# Recognizing a polar strand-and-loop surface with an antibody Fv

The site on this DUF4399 domain-containing protein, from unclassified Gemmatimonadaceae, posed a problem of mixed chemistry. Its strands and loops placed arginines, histidines and hydroxyl groups among small nonpolar patches, and a binder had to cover the patches without depriving the polar groups of partners.

Target sequence: MPIRFLAAALLAVVSAAPTLRAQATPAQTPAPEISIREPRDGATVPRTFTVVFGLKNWGVAPASVNFPRTGHFHILINTDAGAPGTLIPADSLHRHFGTGAIETTLTLAPGTYTLRAVLGDHEHKVISRELVSAPIRITVR

Starting Fv: VH: QVQLQQSGDDLVKPGASVKLSCKASGYDFTIYFMDWIKQRPGQGLEWIGRIDPGSGKTYYNEIFKGKATLTVDISSSTAYIQLSSLSSEDSAVYFCARGSYDDFSLDYWGQGTSVTVSS VL: DIQMTQSPASLSASVGETVTITCRTSGDIEIFVAWYQQKQGKSPQLLVYNTDFLADGVPSRFSGSGSVTQYTLKISSLQPEDFGNYYCQHYIKYPLTFGGGTKVEIK

Here is the predicted structure of the unmutated complex.
Amino acid sequence: MPIRFLAAALLAVVSAAPTLRAQATPAQTPAPEISIREPRDGATVPRTFTVVFGLKNWGVAPASVNFPRTGHFHILINTDAGAPGTLIPADSLHRHFGTGAIETTLTLAPGTYTLRAVLGDHEHKVISRELVSAPIRITVR
Amino acid sequence: QVQLQQSGDDLVKPGASVKLSCKASGYDFTIYFMDWIKQRPGQGLEWIGRIDPGSGKTYYNEIFKGKATLTVDISSSTAYIQLSSLSSEDSAVYFCARGSYDDFSLDYWGQGTSVTVSS
Amino acid sequence: DIQMTQSPASLSASVGETVTITCRTSGDIEIFVAWYQQKQGKSPQLLVYNTDFLADGVPSRFSGSGSVTQYTLKISSLQPEDFGNYYCQHYIKYPLTFGGGTKVEIK
Repeated sequence: MPIRFLAAALLAVVSAAPTLRAQATPAQTPAPEISIREPRDGATVPRTFTVVFGLKNWGVAPASVNFPRTGHFHILINTDAGAPGTLIPADSLHRHFGTGAIETTLTLAPGTYTLRAVLGDHEHKVISRELVSAPIRITVR
Repeated sequence: QVQLQQSGDDLVKPGASVKLSCKASGYDFTIYFMDWIKQRPGQGLEWIGRIDPGSGKTYYNEIFKGKATLTVDISSSTAYIQLSSLSSEDSAVYFCARGSYDDFSLDYWGQGTSVTVSS
Repeated sequence: DIQMTQSPASLSASVGETVTITCRTSGDIEIFVAWYQQKQGKSPQLLVYNTDFLADGVPSRFSGSGSVTQYTLKISSLQPEDFGNYYCQHYIKYPLTFGGGTKVEIK
């Protein structure tokens, strides 16, 4: 009654997996987005109210700073921005906020207004139309 | 405390030029406008123009184009007005005044510089 | 250019009286008007901005009002220290012109 057990040889199956080349996907730069977060479209506000800006995929810098992919906020009241590279005026309907702040205060007479946020470069020029917000309509009481 | 210190009074000859200064202190010079205002003896206020020190952009009353040149030196927080081809009509007190970006009003004024053009 | 027509050019009033100074504009300036006081031999000082906001430290007897093309500065209960010259200025667009001024004298 002799039972011979042979030790099972450990079969290391090394499958030659095909070498996958990492195929470079073309880099995509996310599109910038700009908005007025407060007030909301259709809001009723007092004569003095806070505006809060929103920005995605772009940087904020003071007006004195020339740095790639940065700018500072402007508020346009009852008017639209020009083409990229045009100067944003500095008057009562085109407010410059050159500190790089993301909040500001407006004072307006009672009535209805359209507001837009625009990002200007260090020369106060329109950077791109993607950095001009959709308008909001507000009522000032 | 915001202060605007203007240069001393000048007596000048017709046809000369003069450069007046306005030194700012107590705030960030680069984030407010600096305006210049003319007042002839016994007369009202006349807006000459403004400069944005952050960008160097200038805005002139058309009647002062060619007469007045506005500049700034950011490192010294000083604004300048140069008046050229002086005549008796340029004899006045010249004020600098700080303009807010938020409401554009002139909230702080220098003491004024008197320019006298004598024949 | 927006023209500022200030009236009256001068007025005399007694202490305790109420006086009103008016600016009329050649175009709609919305709220964008300021008022300045200039005492003899002194620099102007901001009194009122954006039509009816008092500058810091300005007594409540001063008030501003108006809209569109007519704006007023009111001095209630006139005090001896209120005599001097008063100027309106608009700032809706360039040039930022002043009114012609109003001289306020105490009777």

All structures and changes in binding described here were predicted, not measured. Numbering is sequential along each chain. Binder residues are labelled heavy or light, and all others belong to the target. Each trial was compared with the parent sequence, the best design up to that point.

## 1. Light Ile92Tyr

Light Ile92, in CDR-L3, grazed the target's Asp91 and Ser92. Applied to the parent sequence, Ile92Tyr was predicted to disfavor binding and was dropped. No reliable pose emerged, so the cause remained unclear.

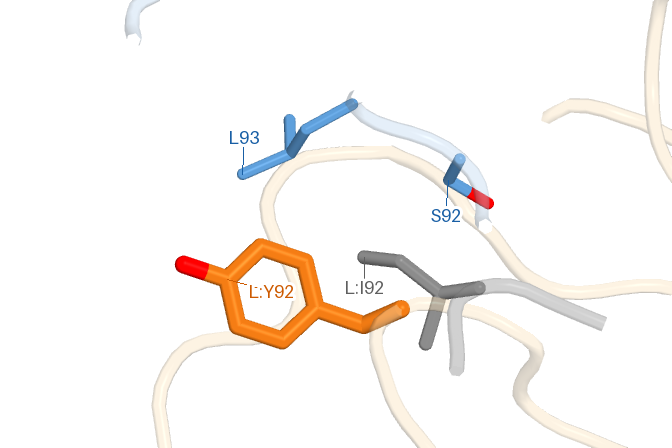
Light Ile92Tyr beside target Ser92 and Leu93, with the old side chain gray, the new one orange and target residues blue. Here and below, any dashes link polar atoms that lie close in one sampled model; some don't hold up in repeat predictions, and the text doesn't count them.

## 2. Heavy Tyr101Ser

Heavy Tyr101, in CDR-H3, lay against the target's His96. Following Tyr101Ser, the binder was expected to bind more tightly, and the mutation was kept. Serine only brushed Arg95 and His96, which suggested that the tyrosine ring had cost more to accommodate than its packing returned.

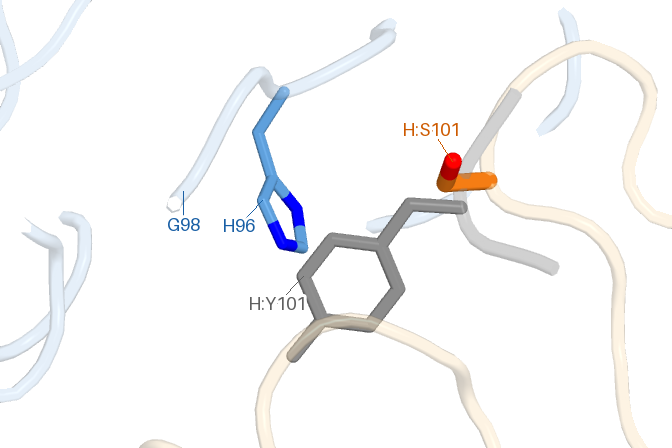
Heavy Tyr101Ser with target His96 and Gly98.

## 3. Light Phe53Trp

Light Phe53, in CDR-L2, rested on Arg47, Thr107, Leu108 and Ala109. In the prediction, Phe53Trp appeared to impair binding, and phenylalanine stayed. The variant lacked a dependable pose; the larger indole may have fitted poorly among these neighbors.

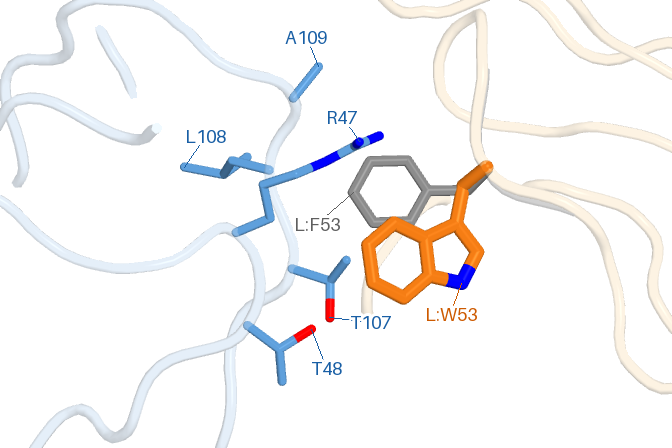
Light Phe53Trp, laid onto the earlier pose, with target Arg47, Thr48, Thr107, Leu108 and Ala109.

## 4. Heavy Tyr59Arg

Heavy Tyr59, in CDR-H2, packed against Ala90. Carrying Tyr59Arg, the binder was severely impaired in predicted binding and was discarded. It could not be placed reliably, but a flexible, charged side chain was plausibly a poor substitute for a ring over a methyl group.

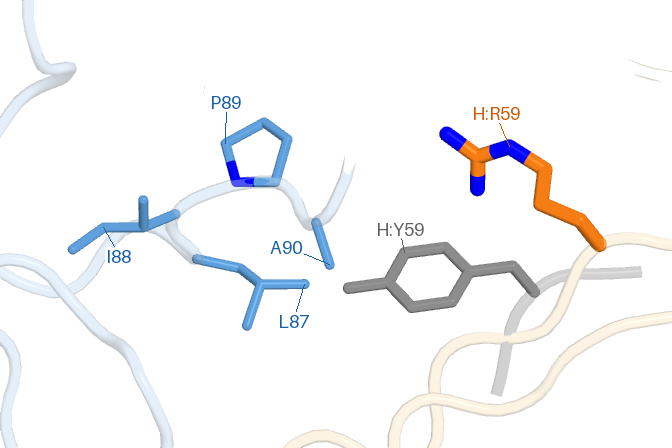
Heavy Tyr59Arg with target Leu87, Ile88, Pro89 and Ala90.

## 5. Light Tyr91Trp

Light Tyr91, in CDR-L3, hydrogen-bonded through its backbone to the target's Ser92. The model indicated that Tyr91Trp greatly strengthened the interface, and it joined the parent sequence.

Tryptophan packed against Ser92 and Arg95, probably benefiting from a broad ring face well suited to arginine. Elsewhere, heavy Asp28 gained a hydrogen bond to Ser64, heavy Tyr59 gained one to the Ala90 backbone, and heavy Asp102 met Phe97. Heavy Phe104 lost contact with Ser92 and Arg95, as did light Phe32 with Leu93.

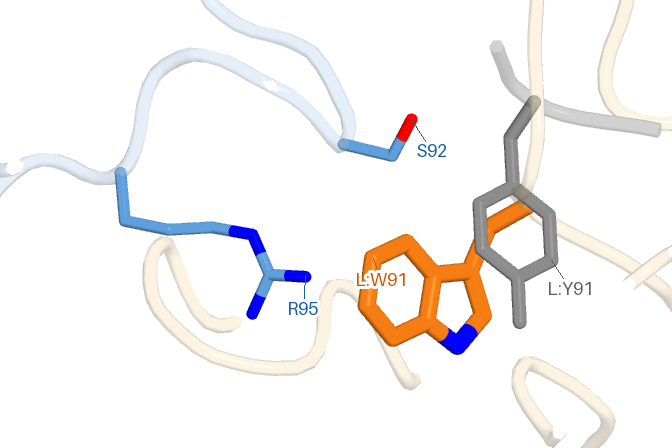
Light Tyr91Trp with target Ser92 and Arg95.

## 6. Light Phe32Tyr and light Tyr94Val

Light Phe32, in CDR-L1, lay on Ser92 and Arg95, while light Tyr94, in CDR-L3, covered Ala90 and hydrogen-bonded to its backbone. Once both mutations were made, the binder was predicted to bind more loosely, and neither was retained.

Light Tyr32 kept its packing and added a hydrogen bond to Arg95. Light Val94 made no lasting contact, and heavy Tyr59 lost its bond to Ala90. The losses at Ala90 probably outweighed the gain, although the mutations were not separated.

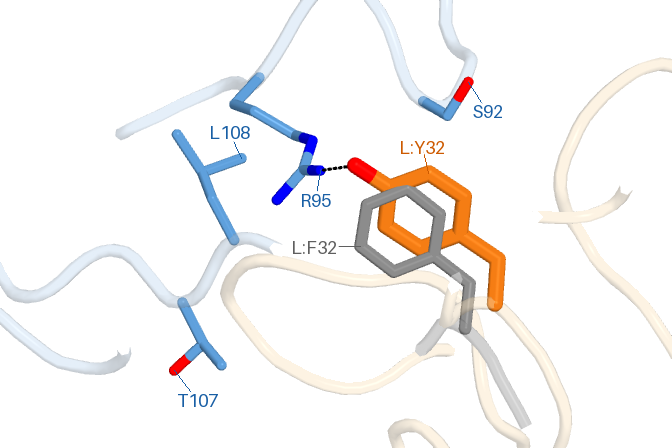
Light Phe32Tyr with target Ser92, Arg95, Thr107 and Leu108.

## 7. Light Tyr94Asn

Light Tyr94, with its packing and hydrogen bond at Ala90, was next mutated alone. Applied to the parent sequence, Tyr94Asn disfavored modelled binding and was rejected.

Asparagine only skimmed Ala90 and Asp91, and the pose shifted. Heavy Arg50 replaced heavy Tyr59 in bonding to the Ala90 backbone, heavy Ser55 bonded to His124, and heavy Phe33 met His96, while contacts with Ser64 and Gly98 were lost. Like valine, asparagine apparently lacked tyrosine's reach and surface.

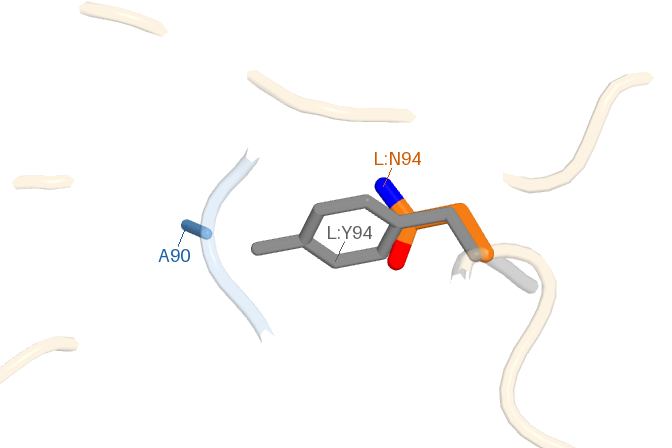
Light Tyr94Asn with target Ala90, the old binder laid onto the new pose.

## 8. Light Phe32Leu and light Asp52Pro

Light Phe32 contacted Ser92 and Arg95, and light Asp52, in CDR-L2, formed a salt bridge with Arg47. Following these mutations, the binder was expected to bind far less tightly, so the parent stood. No credible pose was found. Proline could not supply the negative charge and leucine lacked the flat ring, so either might have been responsible.

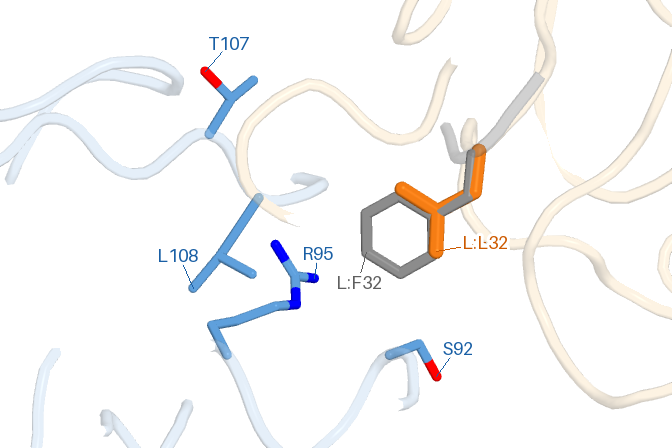
Light Phe32Leu, laid onto the earlier pose, with target Ser92, Arg95, Thr107 and Leu108.

## 9. Heavy Ser101Gln

Heavy Ser101 by now packed against His96 and hydrogen-bonded to its backbone. Ser101Gln appeared to impair computed binding sharply, and serine remained. The pose was uncertain, but the longer side chain may have been unable to reproduce that close-range bond.

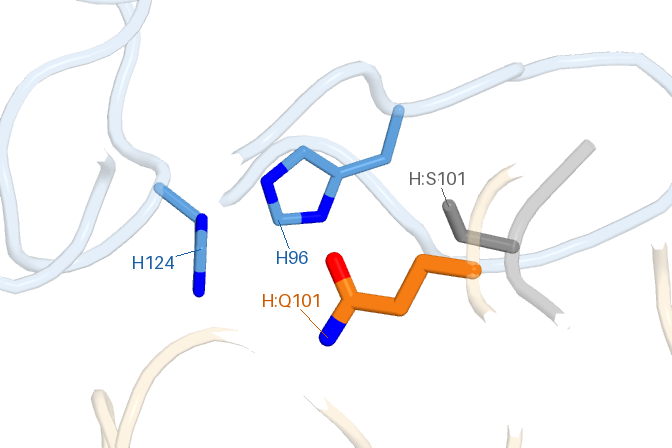
Heavy Ser101Gln with target His96 and His124.

## 10. Light Ile31Val and light Asn50Gln

Light Ile31, in CDR-L1, lay across Thr107, Leu108 and Ala109, and light Asn50, in CDR-L2, touched Thr107. Carrying both mutations, the binder was greatly impaired in predicted binding and was set aside. One side chain had lost a carbon and the other had gained one, but without a trustworthy pose the effect could not be assigned.

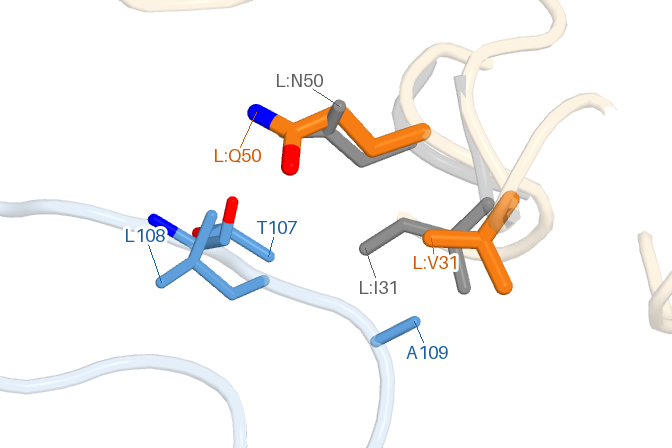
Light Ile31Val and Asn50Gln, laid onto the earlier pose, with target Thr107, Leu108 and Ala109.

## 11. Heavy Thr30Ala and heavy Gly54Ala

Heavy Thr30, in CDR-H1, made glancing contact with Ser64 and His124, as did heavy Gly54, in CDR-H2, with His122, Glu123 and His124. The model indicated that the two alanines strengthened the interface, and both were carried forward.

Heavy Ala30 settled against Ser64, heavy Ala54 against His124, and heavy Phe33 reached His96. Methyl groups seemed to suit these margins, though their separate contributions were unknown.

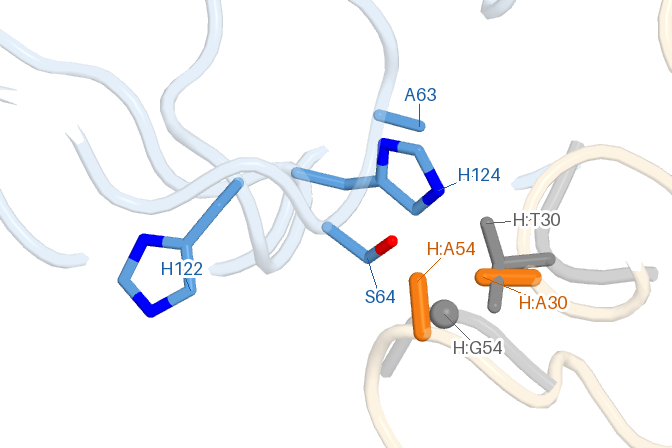
Heavy Gly54Ala and Thr30Ala with target Ala63, Ser64, His122 and His124.

## 12. Light Ile31Val and light Ile92Lys

Light Ile31 still spanned Thr107 to Ala109, and the backbone of light Ile92 now hydrogen-bonded to the target's Ser92. Once these mutations were made, the binder was predicted to bind more tightly and became the parent sequence.

Both positions kept their contacts, and light Glu30 gained packing against Ala109. So small a change explained little and credited neither mutation alone. It did cast suspicion on light Asn50Gln in trial 10, although the background had differed.

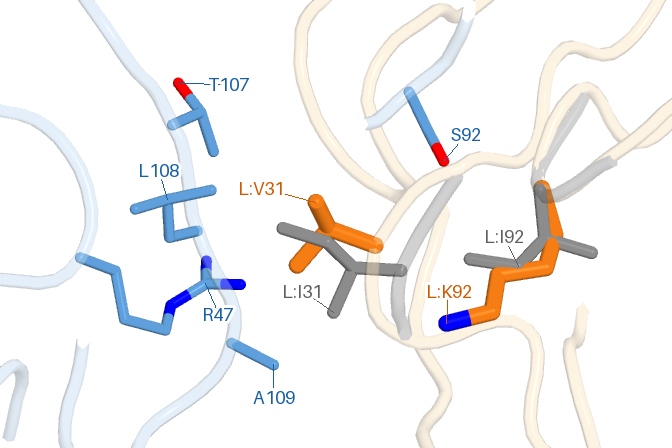
Light Ile31Val and Ile92Lys with target Arg47, Ser92, Thr107, Leu108 and Ala109.

## 13. Heavy Asp102Ser and light Phe32Leu

Heavy Asp102, in CDR-H3, touched Phe97 and bonded through its backbone to Arg95; light Phe32 rested on Ser92. Applied to the parent sequence, the pair was computed to disfavor binding strongly and was dropped. The pose was unresolved. Losing a negative charge near Arg95, losing the ring, or both could have mattered.

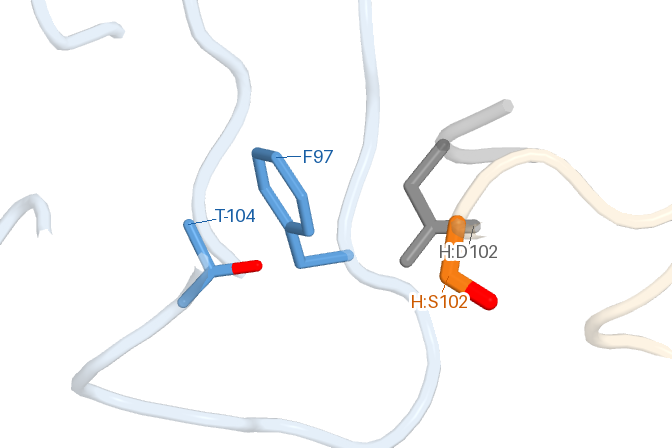
Heavy Asp102Ser, laid onto the earlier pose, with target Phe97 and Thr104.

## 14. Light Lys92Thr

Light Lys92 held the backbone hydrogen bond to the target's Ser92. Following Lys92Thr, the binder was expected to bind less tightly, and lysine was retained.

The bond survived, but light Glu30 lost Ala109, and light Val31 lost Thr107 and Leu108. The side chain therefore seemed to act indirectly, perhaps by influencing how CDR-L1 sat.

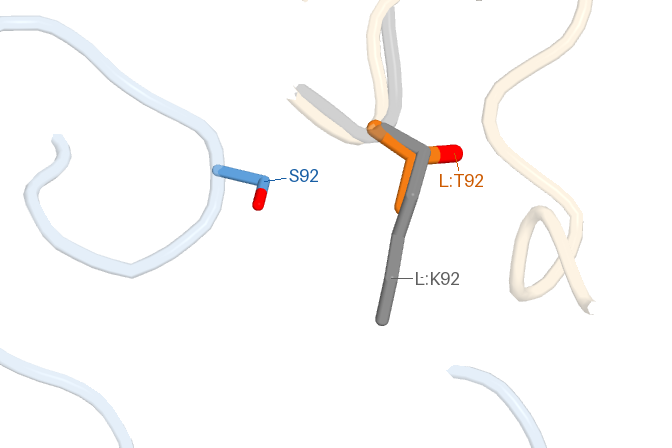
Light Lys92Thr with target Ser92.

## 15. Heavy Gly99Ala and light Phe32Leu

Heavy Gly99, in CDR-H3, had no persistent target contact, while light Phe32 lay against Ser92. Together the mutations appeared to impair modelled binding severely, and neither was kept. No convincing pose resulted. Alanine might have distorted the loop, but leucine at light 32 had also featured in the large predicted losses of trials 8 and 13.

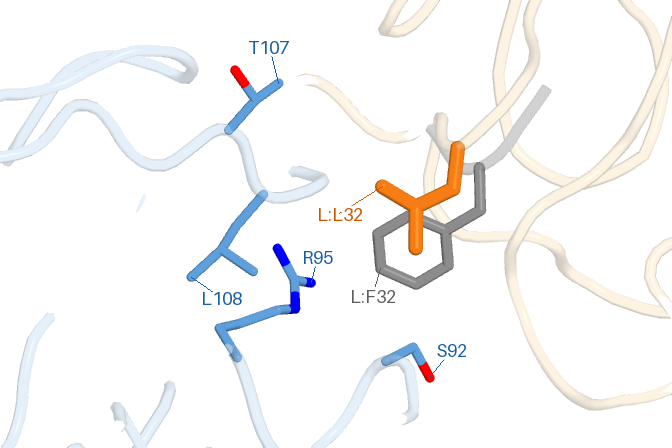
Light Phe32Leu with target Ser92, Arg95, Thr107 and Leu108.

## 16. Light Trp91Glu

Light Trp91 packed against Ser92 and Arg95. Carrying Trp91Glu, the binder was far poorer in predicted binding, and tryptophan stayed.

Glutamate merely grazed Ser92 and formed no salt bridge with Arg95, while light Tyr94 lost contact with Asp91. Together with trial 5, this suggested that ring surface mattered more here than complementary charge.

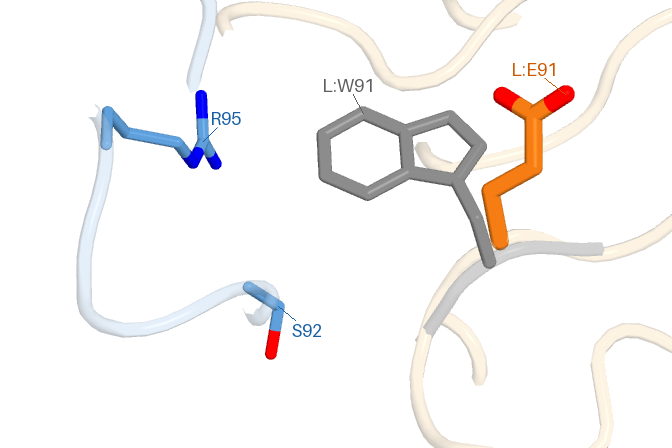
Light Trp91Glu with target Ser92 and Arg95.

## 17. Heavy Ser101His and light Phe53Leu

Heavy Ser101 touched His96 and bonded to its backbone, and light Phe53 now rested on Thr48. The model indicated that the pair left the interface about as strong as before, so the parent was unchanged.

Heavy His101 hydrogen-bonded to His96 and packed against it and His124, while light Leu53 only brushed Thr48 and Thr107. A gain may have offset a loss, or both may have been neutral. Size alone evidently did not govern heavy 101.

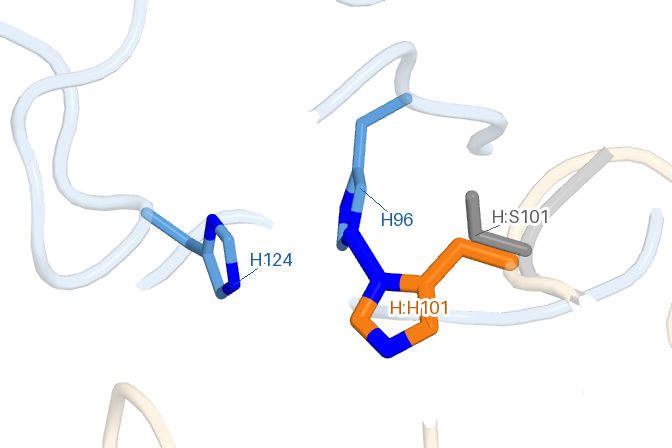
Heavy Ser101His with target His96 and His124.

## What this target wants from a binder

The best design, from trial 12, carried heavy Thr30Ala, Gly54Ala and Tyr101Ser with light Ile31Val, Tyr91Trp and Ile92Lys. It was predicted to bind far better than the starting Fv, through a confidently modelled interface.

Final Fv: VH: QVQLQQSGDDLVKPGASVKLSCKASGYDFAIYFMDWIKQRPGQGLEWIGRIDPASGKTYYNEIFKGKATLTVDISSSTAYIQLSSLSSEDSAVYFCARGSSDDFSLDYWGQGTSVTVSS VL: DIQMTQSPASLSASVGETVTITCRTSGDIEVFVAWYQQKQGKSPQLLVYNTDFLADGVPSRFSGSGSVTQYTLKISSLQPEDFGNYYCQHWKKYPLTFGGGTKVEIK

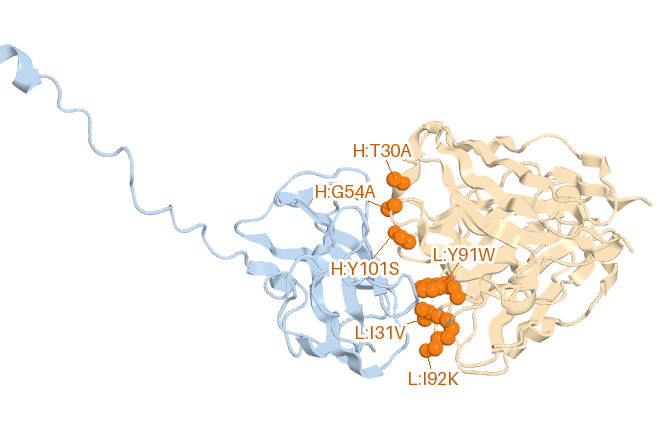
The final complex, with the target pale blue, the binder pale orange and the side chains that differ from the start as orange spheres.

The predictions favored aromatic cover for the target loop around Ala90 and Ser92: tryptophan at light 91 against Ser92 and Arg95, and tyrosines at heavy 59 and light 94, each packing on Ala90 and bonding to its backbone. At heavy 101 they favored a side chain that hydrogen-bonded at His96, as serine did and, in a paired change, histidine. Alanines at heavy 30 and 54 were favored together, as were light Val31, over Thr107 to Ala109, and light Lys92. Light Phe32, the salt bridge from light Asp52 to Arg47, and heavy Asp102 seemed worth preserving, though none was tested alone.

The predictions argued against replacing the rings at heavy 59, light 91 or light 94 with charged or short side chains. They also disfavored tryptophan at light 53, tyrosine or threonine at light 92, tyrosine or glutamine at heavy 101, and every combination containing leucine at light 32.